The target is large ribosomal subunit protein uL29c.

Target sequence: MTLPKILDVIQMDDSSLSEEIIAIKRQLFDLRLKRATRQDFKPHLFKHSKHRLAQLLTVEKSRAQSN

Starting minibinder sequence: PSPETRRKIRALEELKRKLLKILKKIMKALRPIVKAAAKATAAAKGMSPGEKKSYEEDSLNQFDDIGEVIADGIDYMVDLAKHKLRQ

Computed backbone of the complex, before any changes:
């Protein structure tokens, strides 16, 4: 059985997690810019990226709180 | 990270909060002006009442989207700067 993507995020070290968050935020910025300028835009990619960012931020917040 | 690095990170976080707050105020102040300009443009082009309403809604949606692009850009740039400070 393939595990959910959240489990992949839980296993990331702090450096990899930070880099992925920045990458996803860059991707979301690019997608929103495409929508605002009426360029070709894949709505499902936007939805998936927002979901991925939410997972990453949840894990980041959890690690910051568990000193 | 060094005490100096922690101070710079906190300063970047505060800057982000201030910029986003200012952006929100500016967008709120400009939105009626964008709406009025859209109405004037639709009238100049002779749009029907239905076309005029649709044009106004699309114009405001595009204006709101531009605001969100700016906000996303601010958030991304601050996170990138914080990341570089920690290296």
């Amino acid at each position: 059985m393939t595990l959910p993507k959240i489990l992949d995020v839980i296993q990331m070290d702090d450096s990899s997690l930070s880099e992925e968050i920045i990458a996803i935020k860059r991707q979301l910025f690019d997608l929103r810019l495409k929508r605002a300028t009426r360029q070709d835009f894949k709505p499902h990619l936007f939805k998936h990226s927002k979901h991925r960012l939410a997972q990453l931020l949840t894990v980041e917040k959890s690690r910051a709180q568990s000193n | 990270p060094s005490p100096e690095t922690r101070r710079k990170i906190r300063a970047l976080e505060e800057l982000k909060r201030k910029l986003l707050k200012i952006l929100k105020k500016i967008m709120k102040a400009l939105r009626p002006i964008v709406k009025a300009a859209a109405k004037a443009t639709a009238a100049a082009k002779g749009m029907s009442p239905g076309e005029k309403k649709s044009y106004e809604e699309d114009s405001l949606n595009q204006f709101d989207d531009i605001g969100e692009v700016i906000a996303d850009g601010i958030d991304y740039m601050v996170d990138l700067a914080k990341h570089k400070l920690r290296q």

Every structure and every verdict on binding here comes from a computed prediction, not a measurement.

## Design 1: Y76Q

We begin with Y76Q, in the binder's second helix, which is expected to lower affinity for the target. The substitution trades a large aromatic ring for a polar amide. Neither version of the binder can be placed reliably on the target, so we have no contacts to explain the loss. The starting sequence remains the current lead.

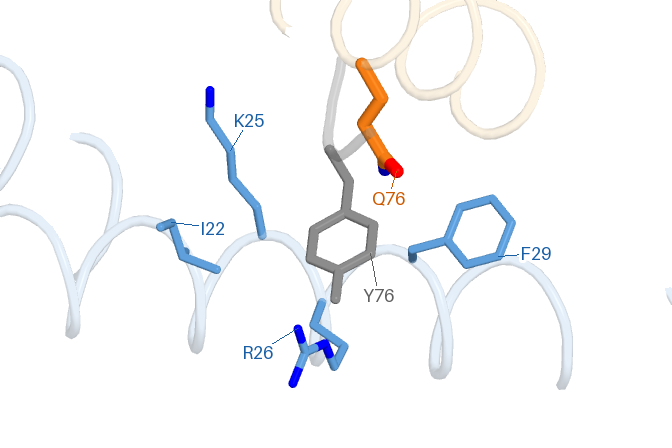
The binder's Y76Q substitution, with the old side chain in gray, the new one in orange, and target residues I22, K25, R26 and F29 in blue. Only one of the repeated predictions is pictured each time, with dashes for its possible hydrogen bonds; the text follows the consensus of the predictions, so the two can differ.

## Design 2: G73L

Judged against the current lead, G73L makes no real difference to predicted binding. Leucine adds a hydrophobic side chain to the second helix and generally suits a helix better than glycine does. Still, the binder finds no convincing position on the target, and we keep the starting sequence.

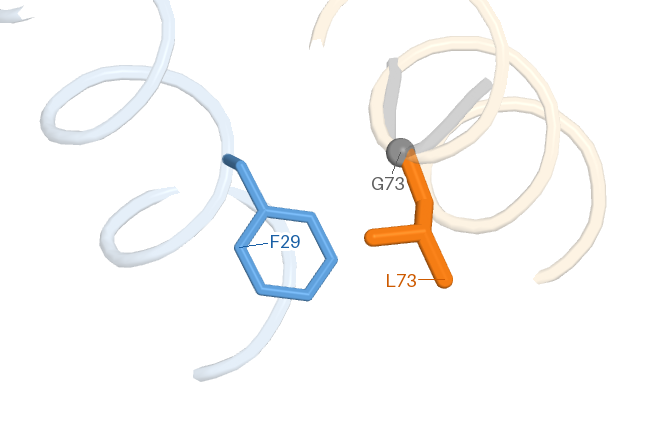
G73L in the binder, shown with target residue F29.

## Design 3: I66F

Checked in silico, I66F looks like a wash. Here a branched hydrophobic residue on the second helix becomes a larger, aromatic one. How the two proteins meet is uncertain both before and after, so contacts tell us nothing, and the substitution is set aside.

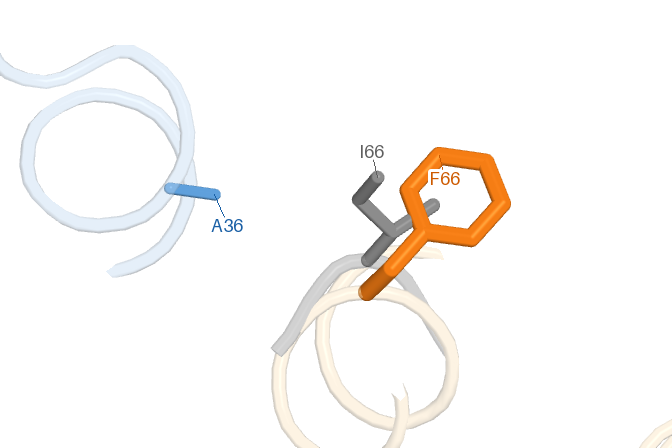
I66F in the binder, shown with target residue A36.

## Design 4: V69A

When V69A is computed against the current lead, the outcome is positive for binding. For the first time we have a credible complex, in which A69, on the binder's second helix, rests against R32 and L33 of a target helix.

Why might a smaller residue help? Valine branches close to the backbone and may hold the helices apart, whereas alanine's lone methyl group could let them meet. Alanine also favors helix formation. V69A is carried forward.

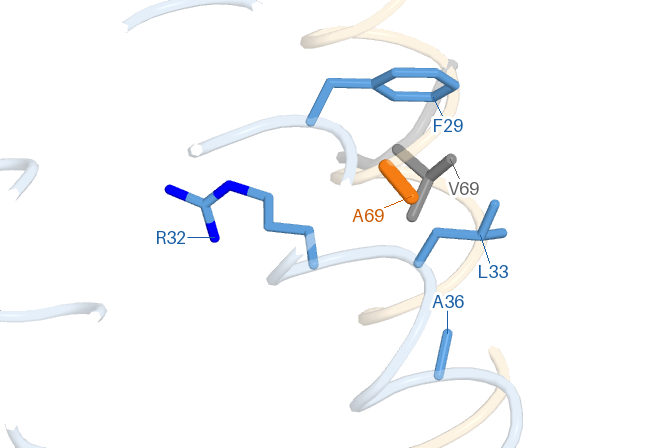
V69A in the binder, with target residues F29, R32, L33 and A36.

## Design 5: Y76L

Swapped into the current lead, Y76L does not appreciably alter predicted binding. The binder's tyrosine lies across target residues I22, K25 and R26, while leucine reaches only R26. Elsewhere, binder L80 picks up contact with target I22, and binder Q62 loses a hydrogen bond to target R38. The gain may offset the losses. With no net benefit, we keep Y76.

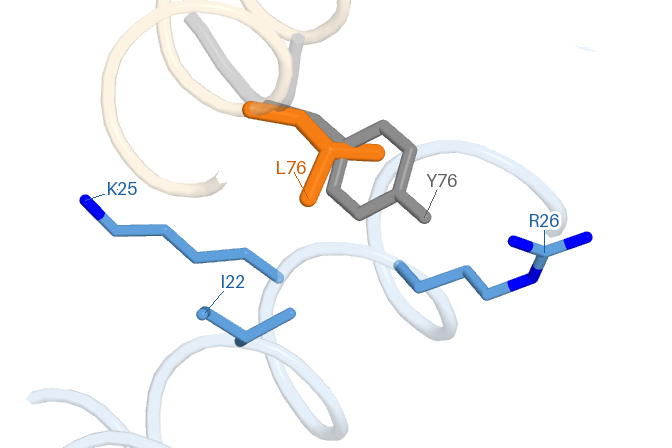
Y76L in the binder, with target residues I22, K25 and R26.

## Design 6: G73L

Now G73L returns, this time alongside A69, and the predicted call is better. Glycine only grazes the target's F29, whereas leucine settles against the ring, plausibly burying more hydrophobic surface.

Notice that this same substitution did nothing for the starting sequence. A likely reading is that leucine can help only once the helix is seated on the target. The current lead now carries V69A and G73L.

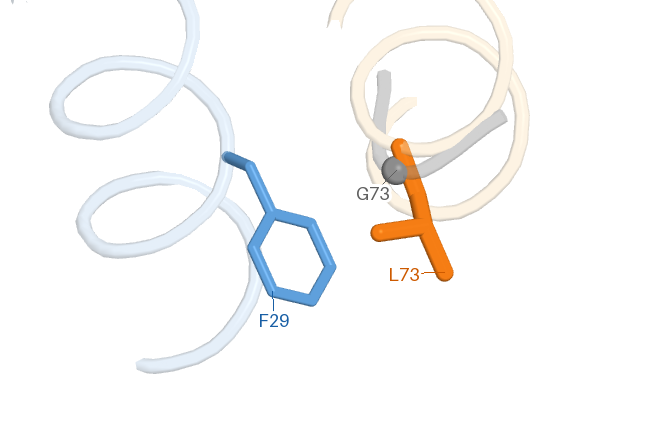
G73L in the binder carrying A69, shown with target residue F29.

## Design 7: A69S

A69S in the binder is expected to lower affinity for the target. In the current lead, alanine sits against target R32. Serine instead makes hydrogen bonds to the backbone of target R32 and L33.

Helical backbone groups usually have partners already, so those bonds may not repay the cost of taking a hydroxyl out of water. With valine also faring worse than alanine, this spot seems to prefer something both small and nonpolar. A69 stays.

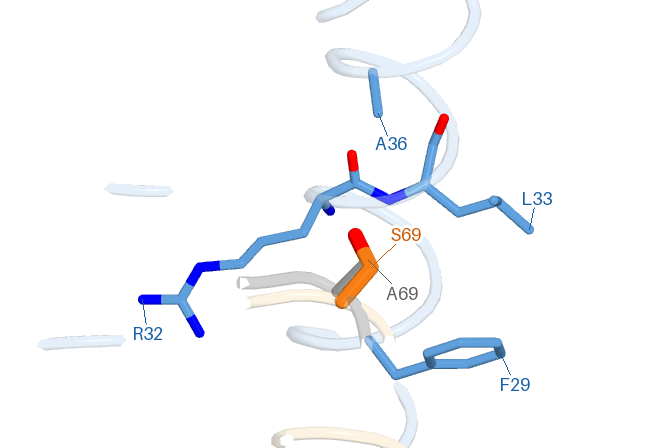
A69S in the binder, with target residues F29, R32, L33 and A36.

## Design 8: D72S

Compared with the current lead, D72S confers a large improvement in predicted binding. The aspartate, on the second helix, contacts target F29 and R32 and forms a salt bridge with that arginine. Serine stays against F29 and hydrogen bonds both to its backbone and to R32. Further along, binder D65 gains a salt bridge with R38, in a target loop.

So we give up a salt bridge at this position and still come out well ahead. Perhaps the smaller, neutral side chain fits the space better and lets the helix settle toward R38. D72S joins the current lead.

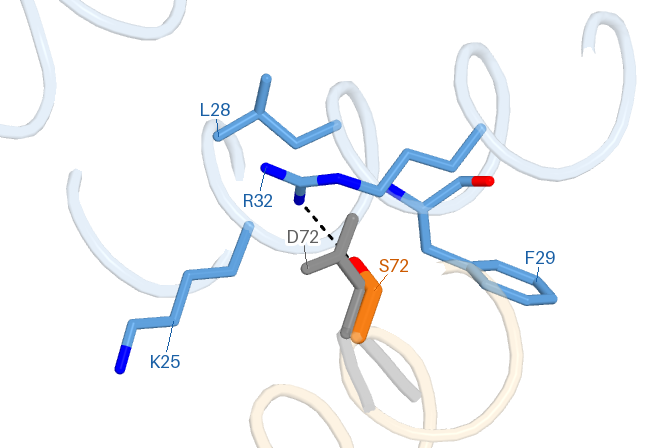
D72S in the binder, with target residues K25, L28, F29 and R32.

## Design 9: L80P

Modelled next, L80P looks like a downgrade for the binder. Leucine, late in the second helix, only brushes target I22. Proline makes fuller contact with it, and so does the neighboring binder residue D79.

Those added contacts do not explain a loss. The likelier cause is the backbone, since proline lacks the amide hydrogen that a helix relies on and tends to introduce a kink. We keep L80.

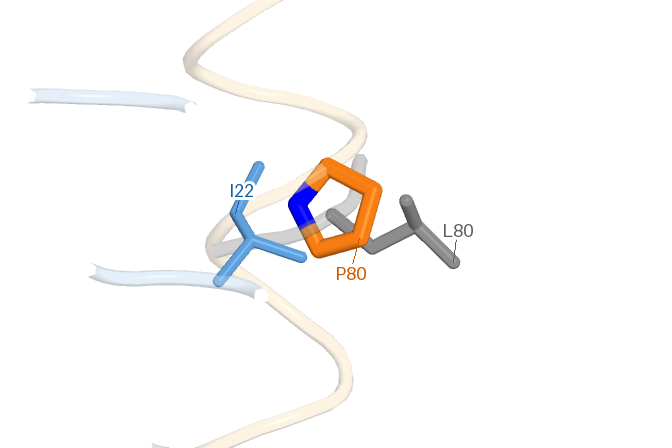
L80P in the binder, shown with target residue I22.

## Design 10: K53A

For K53A against the current lead, the computed outcome is flat for binding. This position lies much earlier in the second helix, and neither lysine nor alanine makes lasting contact with the target. That is probably why removing the charge matters so little. The current lead is unchanged.

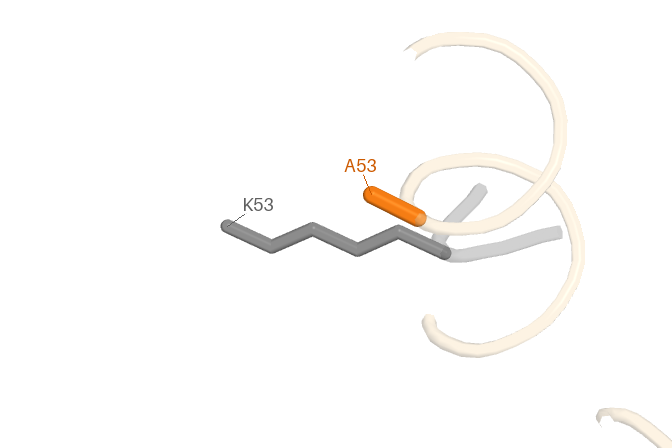
K53A in the binder, with no target residue near enough to be drawn.

## Design 11: K21R

Introduced into the current lead, K21R leaves modelled binding about where it was. We are now on the binder's first helix, exchanging one positive side chain for another. Neither engages the target consistently, so there seems little to gain or lose, and lysine stays.

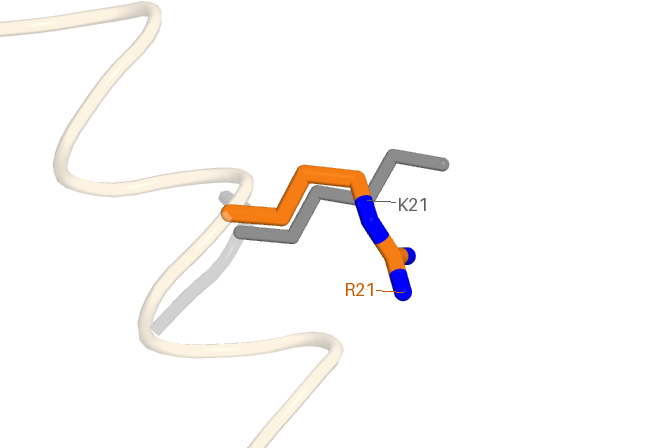
K21R in the binder, with no target residue close enough to appear.

## Design 12: L73F

For L73F, the predicted call is no difference. Phenylalanine lies against the target's F29, just as leucine does. What seems to count is having a sizeable hydrophobic side chain to cover that ring, with no evident bonus for making it aromatic. We continue with L73.

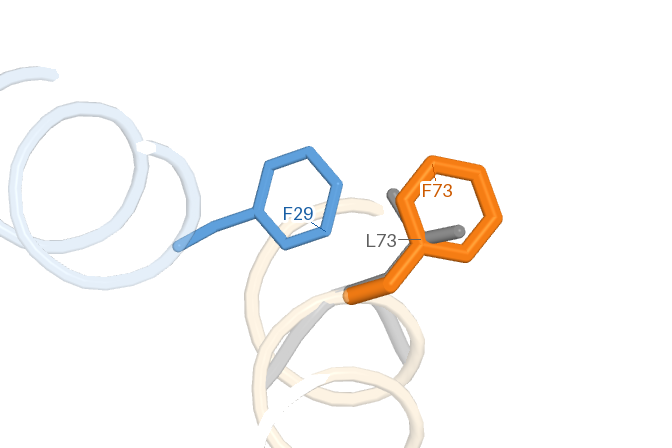
L73F in the binder, shown with target residue F29.

## Design 13: Y76F

Y76F in the binder is expected to leave affinity for the target intact. With or without its hydroxyl, the ring spans target I22, K25 and R26. Lysine and arginine are charged at their tips, but their long carbon stems offer useful surface for packing.

Phenylalanine and leucine are both tolerated here, while glutamine set the starting sequence back, which suggests that hydrophobic character is what matters. Y76 is retained.

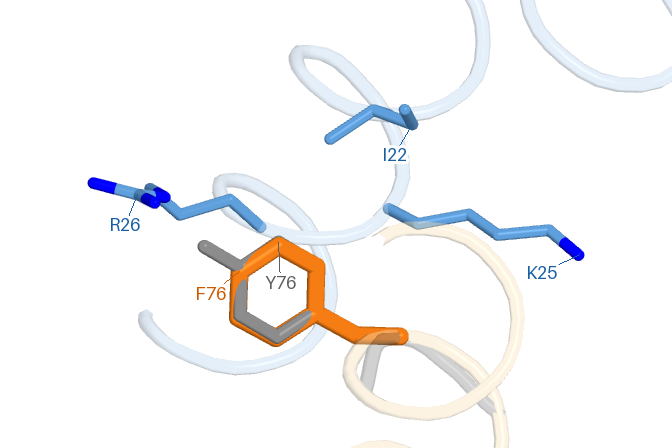
Y76F in the binder, with target residues I22, K25 and R26.

## Design 14: D75E

Set against the current lead, D75E confers diminished binding in the prediction. Aspartate, on the second helix, leans on target K25 and forms a salt bridge with it. Glutamate has the same charge and one more methylene, yet it loses the bridge and hardly meets the lysine.

A close approach between two positive residues, binder K16 and target K25, also disappears, but apparently that relief is not enough. The placement of the acid seems to matter, and we keep D75.

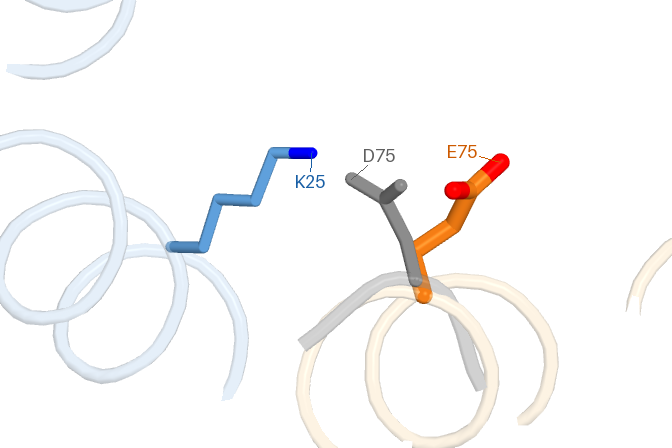
D75E in the binder, shown with target residue K25.

## Design 15: I66V

Tested computationally, I66V looks like an even trade. Isoleucine and the shorter valine both just skim the target's A36. Recall that phenylalanine here also changed little, though in the starting sequence. This position probably sits at the margin of the interface, and I66 remains.

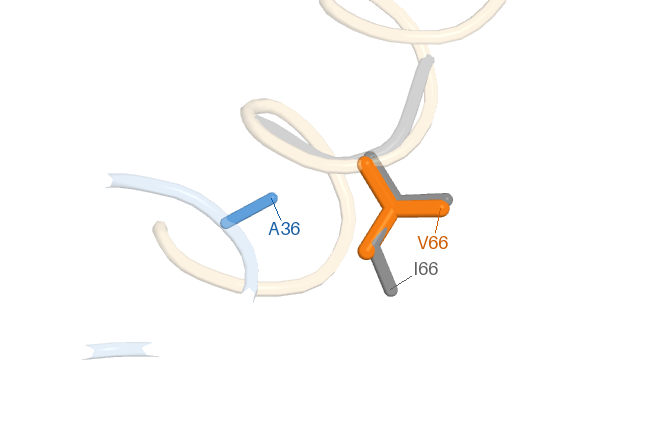
I66V in the binder, shown with target residue A36.

## Design 16: D65F

Computed against the current lead, D65F comes out flat for binding. The aspartate, on the second helix, rests on target R35 and A36 and forms salt bridges with R35 and R38. Phenylalanine keeps the packing but gives up the bridges. Its larger surface may compensate, or the bridges may be worth less than they appear. The substitution is not adopted.

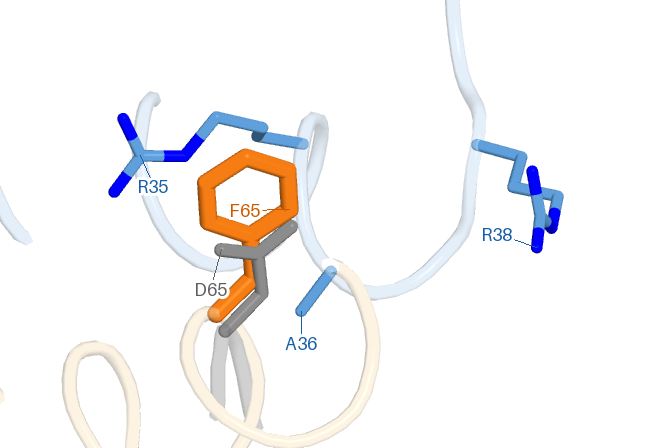
D65F in the binder, with target residues R35, A36 and R38.

## The overall lead

The best design is design 8, which combines V69A, G73L and D72S. It is predicted to bind far better than the starting sequence, and its interface is modelled with confidence.

Final binder sequence: PSPETRRKIRALEELKRKLLKILKKIMKALRPIVKAAAKATAAAKGMSPGEKKSYEEDSLNQFDDIGEAIASLIDYMVDLAKHKLRQ

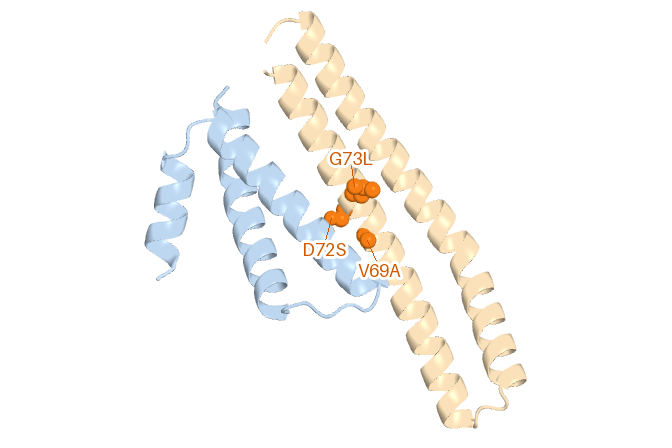
The whole final complex, with the target in pale blue, the binder in pale orange, and the side chains that differ from the start as orange spheres.

## What this target wants

The predictions favor a binder helix laid along the target's helical face from S18 to A36, reaching the loop at R38. The gains all come at binder positions facing target F29 and R32. Position 69 does best with small, nonpolar alanine. Position 72 strongly prefers small, hydrogen-bonding serine to aspartate. Position 73 benefits from a larger hydrophobic residue, either leucine or phenylalanine, though the benefit appears only once A69 is in place.

On one side of that core, the models favor a hydrophobic side chain at binder position 76, facing target I22, K25 and R26, and aspartate at position 75 to pair with target K25. Binder D79 also pairs with that lysine, and binder H83 meets target S18, E19 and I22. On the other side, binder Q62, D65 and E68 engage the target's R32 to R38 stretch, although phenylalanine serves about as well at 65. Positions 62, 68, 79 and 83 are never varied, so their importance is untested, while the substitutions tried at 21, 53 and 66 make little difference.

Finally, the predictions argue against valine or serine at binder position 69, aspartate at 72, glycine at 73, the longer acid at 75, glutamine at 76 and proline within the helix at 80. They appear to reward a close fit around the target's F29 and R32 more reliably than an extra hydrogen bond or salt bridge in itself.